Engineer: The target is phosphorylated carbohydrates phosphatase from Eubacteriales: MIQGVLFDMDGLMFDTERIGYEGWKYAGKKLGLHMKDELIASFRGTGEKEKRRHFKEAFGSEELYDEAFTLRTVYAKEWIDKNGLPVKKGLVELLEYLKRENIPAALATSTNRKKAMGYLDMANVTEYFSASVCGDEVKAAKPAGDIFIAAAEALGVPTEKCLVLEDSPNGLKAAKNAGCKAIVIPDLSPAPEKEEGLWDAKVSNLKEVIEIIKNL

The starting nanobody, numbered sequentially, is: QLQLVESGGGLVQPGGSLRLSCAASGFTFSDYIMAWVRQPHGKGLEYIATISHRSSRTWYSDSVKGRFTISRDNAKNTLYLQMNSLKPEDTAMYYCARLLGFGPGGKIDYKGQGTQVTVSS

Backbone model:
């Protein structure tokens, strides 16, 4: 019986991992760097320290990482300012279902609080969340379970009674490390093989999560 | 730099009313769930009311339900507690609190210094 749902944000609630991918490609082009897809994929679901490490391994410069990250950030902001925040299919439907069933929802995102709460406001979904834990508030990034443990604690729900919604392998590892059940909604990264035991269900969009919750 | 400053406490007779205010600064007030908690002398903290980011949800403890009203003004970065029909058992230090989670038992992220409310005949 699920007593709380823990939402990842980028690539799960919002199509922002795609914007980030394009931002890294843009930064690479501006700096004369070949930003391979494998390198960009290694960033997904990780904190800044891990991104910086991977970038340094690829290009040998932390200062160049700072330049690339700035360009990527400006690209993403300008895209969203122009086109609006792209909401993933089924988000509002799922949040309305959880509200109706009195199942509390928490945000658990690697993104810092200012940016994360800004996205929730843009999508007008802030009030659906009973708790939030953001990347600048945890010491160990995914795949450590810390963010989901903190989110479950903030809801007052044991981690084994929480359902994590995630799009990334690192996020799914974090959910397992936290002792939570997990549904994968693949975004840019393919879902891990079922045999790895990192997810309990795989669905195509957030609306499909409703039927999974009804059968838990 | 992060501050929660409570005001409006004082001495009041049973049956009286008080309105507490909490001025918030140093953070984006509208990003947080807020609460009033109280501590009677020599006792632990008691959660008495919580309010969501945009006031669409409120929770009250049974001890104050029907008598107290929590509200917030996000434009003024201020949290309020209207306390009516005060009883001697409402005597406590009252704290404004920033919560990570809604409802009773939500983790307190930051708590102000408090304002004393004394209900005495």
């Amino acid at each position: 019986m699920i007593q709380g749902v823990l939402f990842d944000m980028d690539g799960l609630m919002f199509d922002t991992e795609r914007i980030g991918y394009e931002g890294w490609k843009y930064a690479g082009k501006k700096l004369g760097l070949h930003m391979k897809d494998e390198l960009i994929a290694s960033f997904r679901g990780t904190g800044e320290k891990e991104k910086r490490r991977h970038f340094k391994e690829a290009f040998g410069s932390e200062e160049l990482y700072d330049e690339a990250f700035t360009l990527r950030t400006v690209y993403a902001k300008e895209w969203i300012d122009k086109n609006g925040l792209p909401v993933k299919k089924g988000l509002v439907e799922l949040l309305e279902y959880l509200k109706r069933e009195n199942i509390p929802a928490a945000l658990a995102t690697s993104t810092n609080r200012k940016k994360a709460m800004g996205y929730l406001d843009m999508a007008n979904v802030t009030e659906y969340f009973s708790a939030s834990v953001c990347g600048d508030e945890v010491k160990a990034a995914k795949p450590a379970g810390d963010i989901f443990i903190a989110a479950a604690e903030a809801l007052g729900v044991p981690t084994e009674k929480c359902l994590v919604l995630e799009d990334s392998p690192n996020g799914l590892k974090a959910a397992k490390n936290a002792g939570c059940k997990a549904i994968v909604i693949p975004d840019l990264s393919p879902a891990p093989e079922k045999e790895e035991g990192l997810w309990d269900a795989k669905v195509s969009n957030l609306k499909e999560v409703i039927e999974i919750i009804k059968n838990l | 730099q992060l501050q929660l400053v409570e005001s409006g406490g004082g001495l009041v007779q049973p049956g009286g009313s008080l309105r507490l205010s909490c001025a918030a600064s140093g953070f984006t007030f509208s990003d947080y769930i807020m609460a009033w908690v109280r501590q009677p002398h020599g006792k632990g903290l008691e959660y008495i009311a919580t309010i969501s980011h945009r006031s669409s949800r409120t929770w009250y403890s049974d001890s104050v339900k029907g008598r107290f009203t929590i509200s917030r003004d996000n434009a003024k970065n201020t949290l309020y507690l209207q306390m009516n029909s005060l009883k001697p058992e409402d005597t406590a230090m009252y704290y404004c609190a920033r919560l990570l989670g809604f409802g009773p038992g939500g983790k307190i992220d930051y708590k102000g210094q408090g304002t004393q409310v004394t209900v005495s005949s």

Analyst: Every structure and outcome here is predicted, and none is measured.

Engineer: What happens on changing the binder's glycine 101 to aspartate? The glycine just grazes target Ser130, Ala131 and Ala154.

Analyst: That is expected to hurt badly. No reliable binding pose emerges, probably because this spot has no room for a side chain.

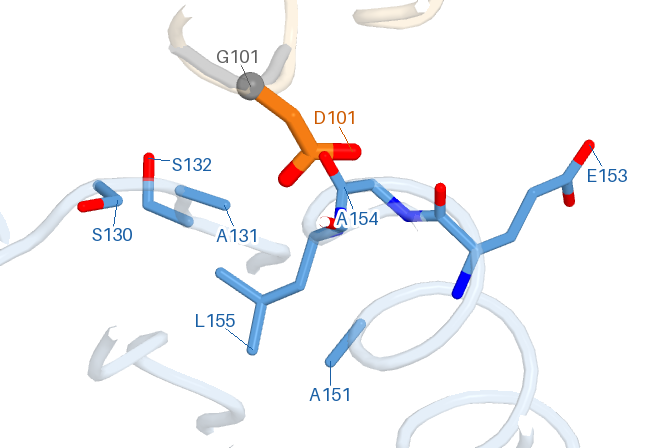
Glycine 101 to aspartate, with old in gray, new in orange and target residues, including Ser130, Ala131 and Ala154, in blue. The close-ups each come from a single predicted structure, whose polar contacts are dashed; the description keeps to bonds found in a majority of the models.

Engineer: What about leucine 100 to phenylalanine? The leucine shares a backbone hydrogen bond with target Ser132.

Analyst: It is expected to help, and this design becomes the parent sequence. The backbone bond stays and the ring rests against target Glu137, although binder Ile33 eases away from target Ser130. The broader side chain likely covers surface that leucine misses.

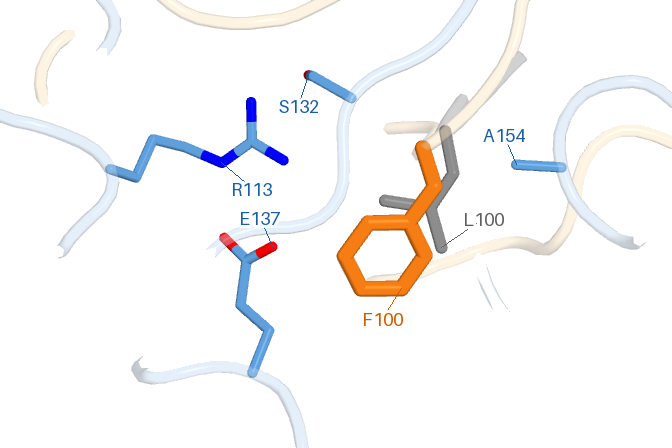
Leucine 100 to phenylalanine, with target Ser132 and Glu137.

Engineer: And histidine 53 to tyrosine? The histidine lies against target Met117 and Thr126, and hydrogen-bonds to target Glu127 through both backbone and side chain.

Analyst: This substitution is expected to help, and it joins Phe100 in the parent sequence. Tyrosine keeps the packing and backbone bond, while its side chain bonds to target Ser132 instead. Binder Ser55 gains a bond to target Glu127, and binder Arg57 to the backbone of target Phe129. Tyrosine's longer reach may seat the whole loop better.

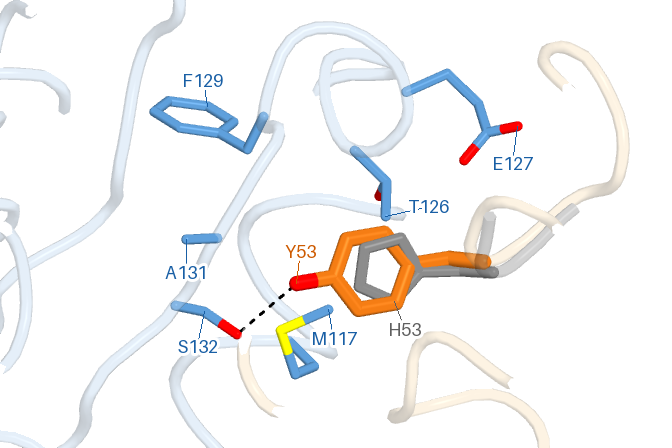
Histidine 53 to tyrosine, with target Met117, Thr126, Glu127 and Ser132.

Engineer: Given those contacts with target Met117, Thr126, Glu127 and Ser132, how does tyrosine 53 to arginine fare?

Analyst: It is expected to hurt severely, so tyrosine stays. The binder cannot be placed with confidence. A flexible, charged chain presumably fits poorly where a ring lies against methionine.

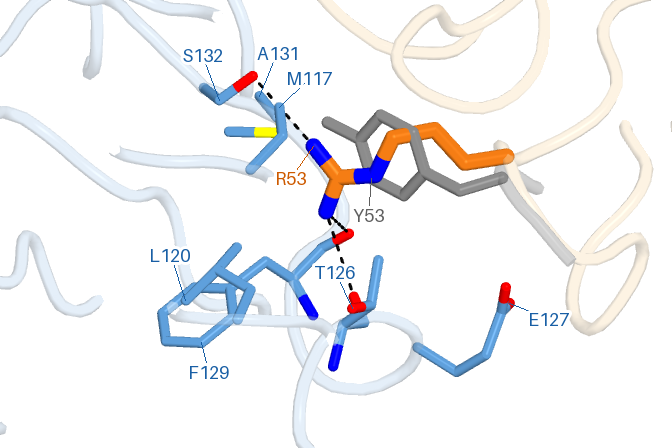
Tyrosine 53 to arginine, with target Met117, Thr126 and Ser132.

Engineer: Binder Arg57 hydrogen-bonds to target Ser130 and the backbones of target Glu127 and Phe129. What about arginine 57 to leucine?

Analyst: Leucine is expected to hurt. It only brushes Glu127, and its side chain cannot donate hydrogen bonds, which likely explains the loss.

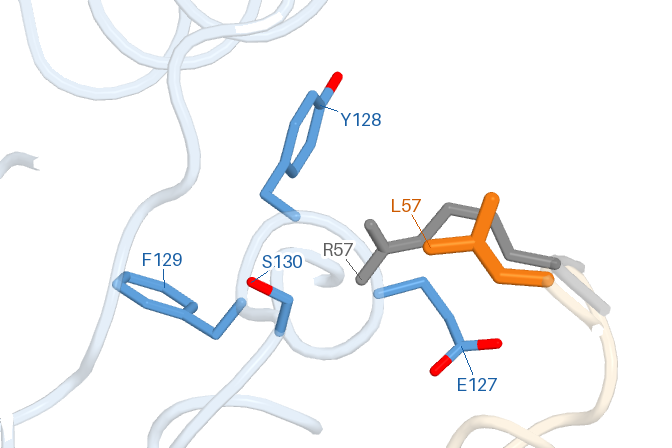
Arginine 57 to leucine, with target Glu127, Phe129 and Ser130.

Engineer: How about serine 52 to arginine? The serine hydrogen-bonds to target Glu127.

Analyst: That is expected to hurt a great deal. Arginine bonds to target Ser130 and the Glu127 backbone, but binder Tyr53, Ser55 and Arg57 each lose a hydrogen bond. Its bulk seems to win contacts at its neighbours' expense.

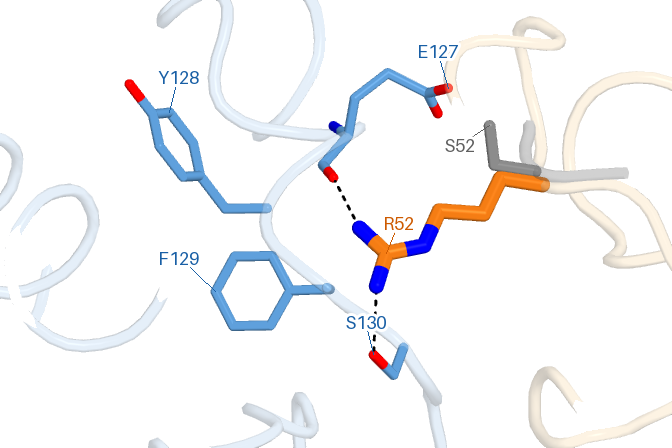
Serine 52 to arginine, with target Glu127 and Ser130.

Engineer: Binder Asp31 leans on target Arg113 and Met117, bonds to Arg113 through its own backbone, and sits near the similarly charged target Asp121. What does aspartate 31 to serine do?

Analyst: Little change is expected, and the parent sequence keeps aspartate. Serine retains the packing and backbone bond while removing the charge, which suggests the repulsion costs little.

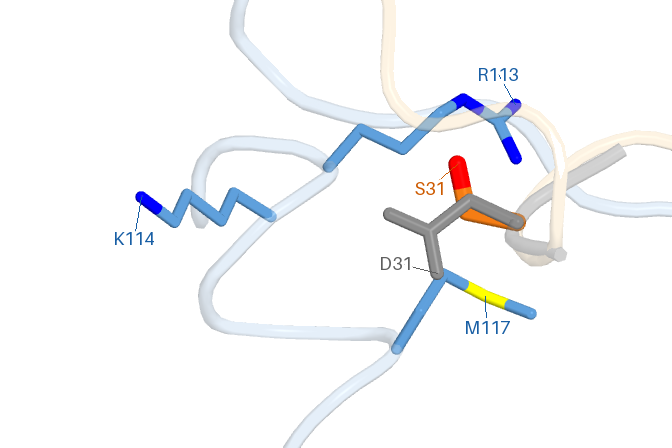
Aspartate 31 to serine, with target Arg113, Lys114 and Met117.

Engineer: And aspartate 31 to glutamate, from the same contacts with target Arg113 and Met117?

Analyst: It is expected neither to help nor to hurt. Both contacts persist, and the charge is no longer close to target Asp121. The backbone bond apparently tolerates modest side-chain changes.

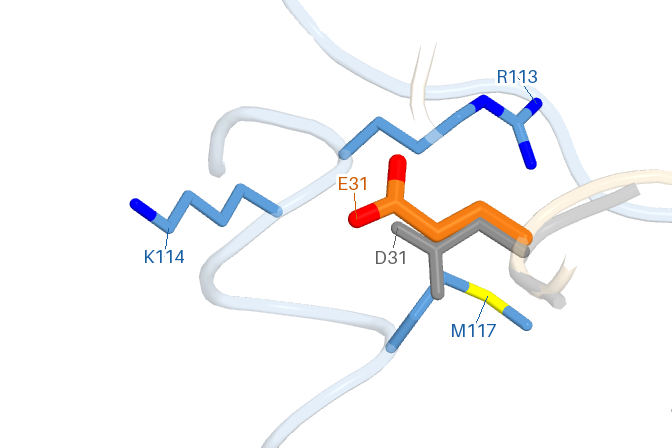
Aspartate 31 to glutamate, with target Arg113, Lys114 and Met117.

Engineer: Binder Ser56 nestles against target Glu127, bonding through both backbone and hydroxyl. What follows from serine 56 to methionine?

Analyst: This substitution is expected to hurt. Methionine still touches Glu127, but both bonds disappear, as does the one from binder Ser55. A small hydroxyl side chain probably helps the loop cradle the carboxylate.

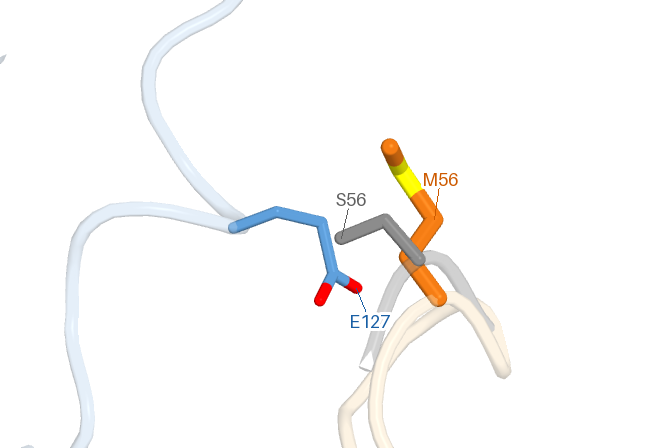
Serine 56 to methionine, with target Glu127.

Engineer: What about glycine 101 to leucine, where the binder skims target Ser130, Ala131 and Ala154?

Analyst: Leucine is expected to hurt greatly, leaving no dependable pose. Since charged and hydrophobic replacements both fare poorly, the likely requirement is glycine's tiny size or its backbone flexibility.

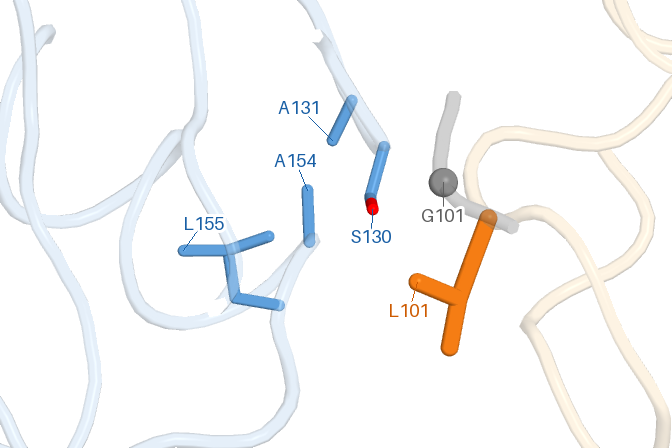
Glycine 101 to leucine, with target Ser130, Ala131 and Ala154.

Engineer: How does aspartate 31 to tryptophan fare, at the contact with target Arg113 and Met117?

Analyst: It is expected to hurt badly. Tryptophan abandons those partners for target Val133, and binder Tyr53, Ser56 and Arg57 each lose a hydrogen bond. Unlike serine or glutamate, the large ring seems to dislodge the binder.

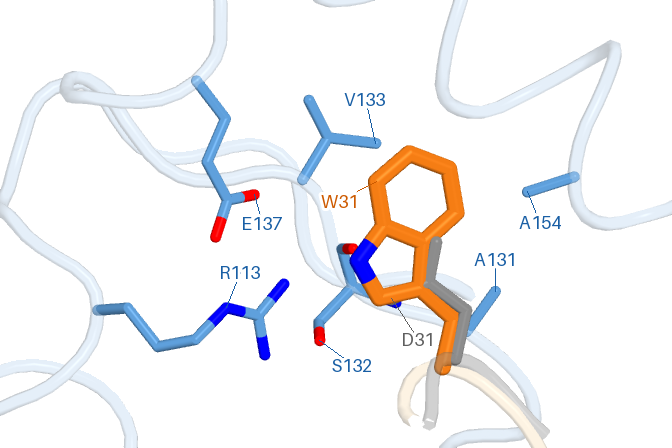
Aspartate 31 to tryptophan, shown superimposed, with target Arg113, Ser132 and Val133.

Engineer: Binder Ile33 makes only light contact with target Ser130 and Ala131. What about isoleucine 33 to alanine?

Analyst: Trimming it is expected to hurt severely. Alanine has no consistent target contact, and binder Arg57 loses its bond to target Phe129. The contacts hardly explain so large an effect; isoleucine may brace the neighbouring binder loops.

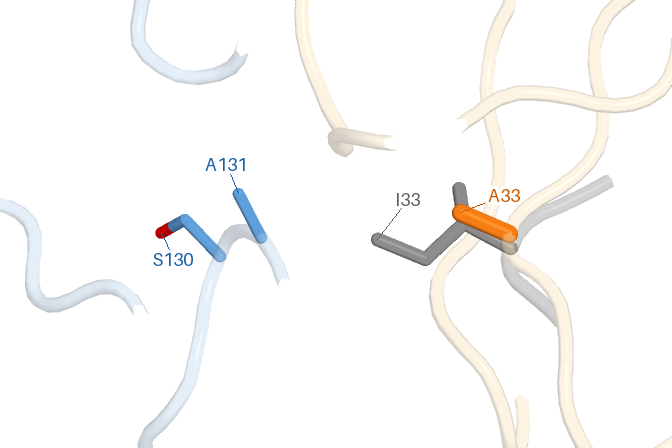
Isoleucine 33 to alanine, with target Ser130 and Ala131.

Engineer: And serine 52 to alanine, where the serine bonds to target Glu127?

Analyst: This design is expected to do about as well as the parent sequence, which keeps serine. That bond goes, along with the one from binder Arg57 to target Phe129. Considering the result for arginine here, small size appears more important than the hydroxyl.

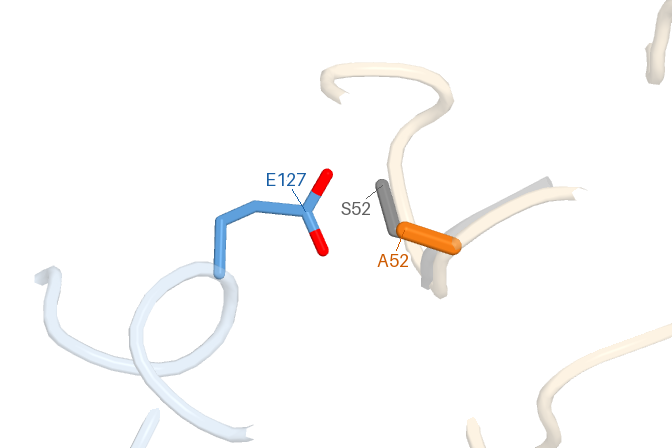
Serine 52 to alanine, with target Glu127.

Engineer: Binder Arg54 forms a salt bridge with target Asp121 and lies along target Glu127, to which its backbone bonds. What does arginine 54 to leucine do?

Analyst: No real difference is expected, and arginine stays. Leucine keeps both Glu127 contacts, while the salt bridge and binder Ser55's bond disappear. The salt bridge therefore looks dispensable.

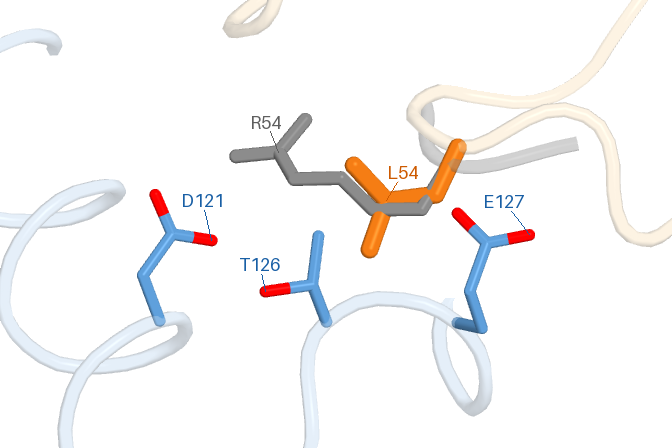
Arginine 54 to leucine, with target Asp121, Thr126 and Glu127.

Engineer: From those same contacts with target Asp121 and Glu127, what about arginine 54 to serine?

Analyst: Serine is expected to hurt. It adds a hydrogen bond to Glu127, but binder Ser55 and Ser56 lose their backbone bonds to that residue. Since leucine also lacks the salt bridge, the likelier cause is the loss of side-chain bulk that supports the loop.

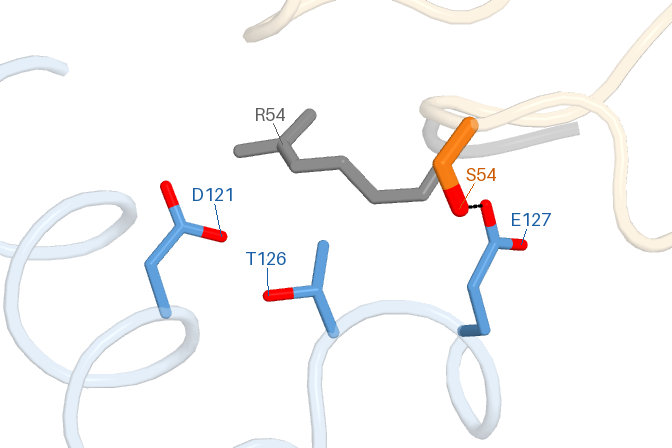
Arginine 54 to serine, with target Asp121, Thr126 and Glu127.

Engineer: How about arginine 57 to tyrosine, where the arginine bonds to target Glu127, Phe129 and Ser130?

Analyst: That is expected to hurt greatly. Tyrosine finds no lasting target contact, and the binder shifts position. Like leucine, it probably cannot replace arginine's several hydrogen-bond donors, and its rigid ring may be harder to accommodate.

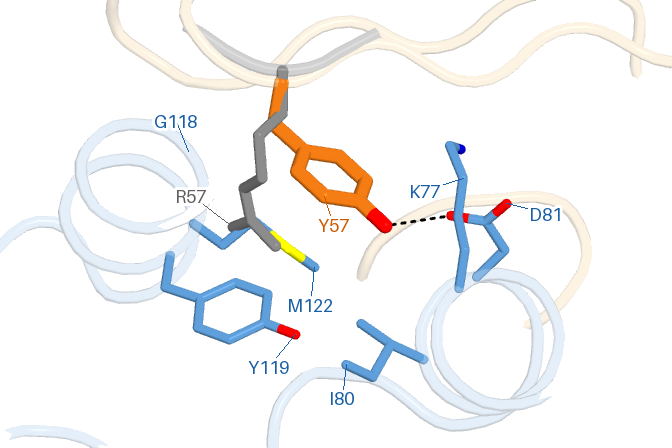
Arginine 57 to tyrosine, shown superimposed, with target Lys77, Ile80, Tyr119 and Met122.

Engineer: Which design is best overall?

Analyst: The one combining leucine 100 to phenylalanine with histidine 53 to tyrosine: QLQLVESGGGLVQPGGSLRLSCAASGFTFSDYIMAWVRQPHGKGLEYIATISYRSSRTWYSDSVKGRFTISRDNAKNTLYLQMNSLKPEDTAMYYCARLFGFGPGGKIDYKGQGTQVTVSS

Together, these substitutions are expected to help greatly relative to the start, though confidence in the predicted interface is moderate.

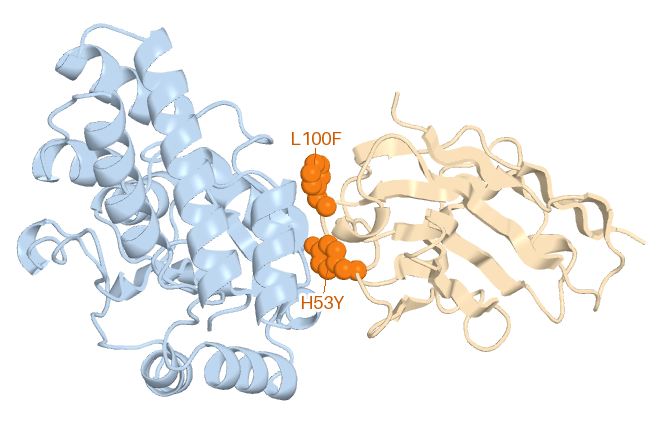
The final complex, with the target pale blue, the binder pale orange and binder Tyr53 and Phe100 as orange spheres.

Engineer: What does this target want from a binder?

Analyst: The predictions favor two anchors. One is the binder loop from 52 to 57, which surrounds target Glu127 with hydrogen bonds. It does best with a small residue at 52, tyrosine at 53, a sizeable side chain at 54, serine at 56 and arginine at 57. In the other, binder Phe100 and Phe102 pair backbone to backbone with target Ser132 and Ser130, with glycine between them and the Phe100 ring against target Glu137.

Elsewhere in the binder, they favor keeping Ile33 and a modest polar residue at 31. They disfavor side chains at 101, great bulk at 31 or 52, arginine at 53, and new contacts that come at the cost of the network around target Glu127.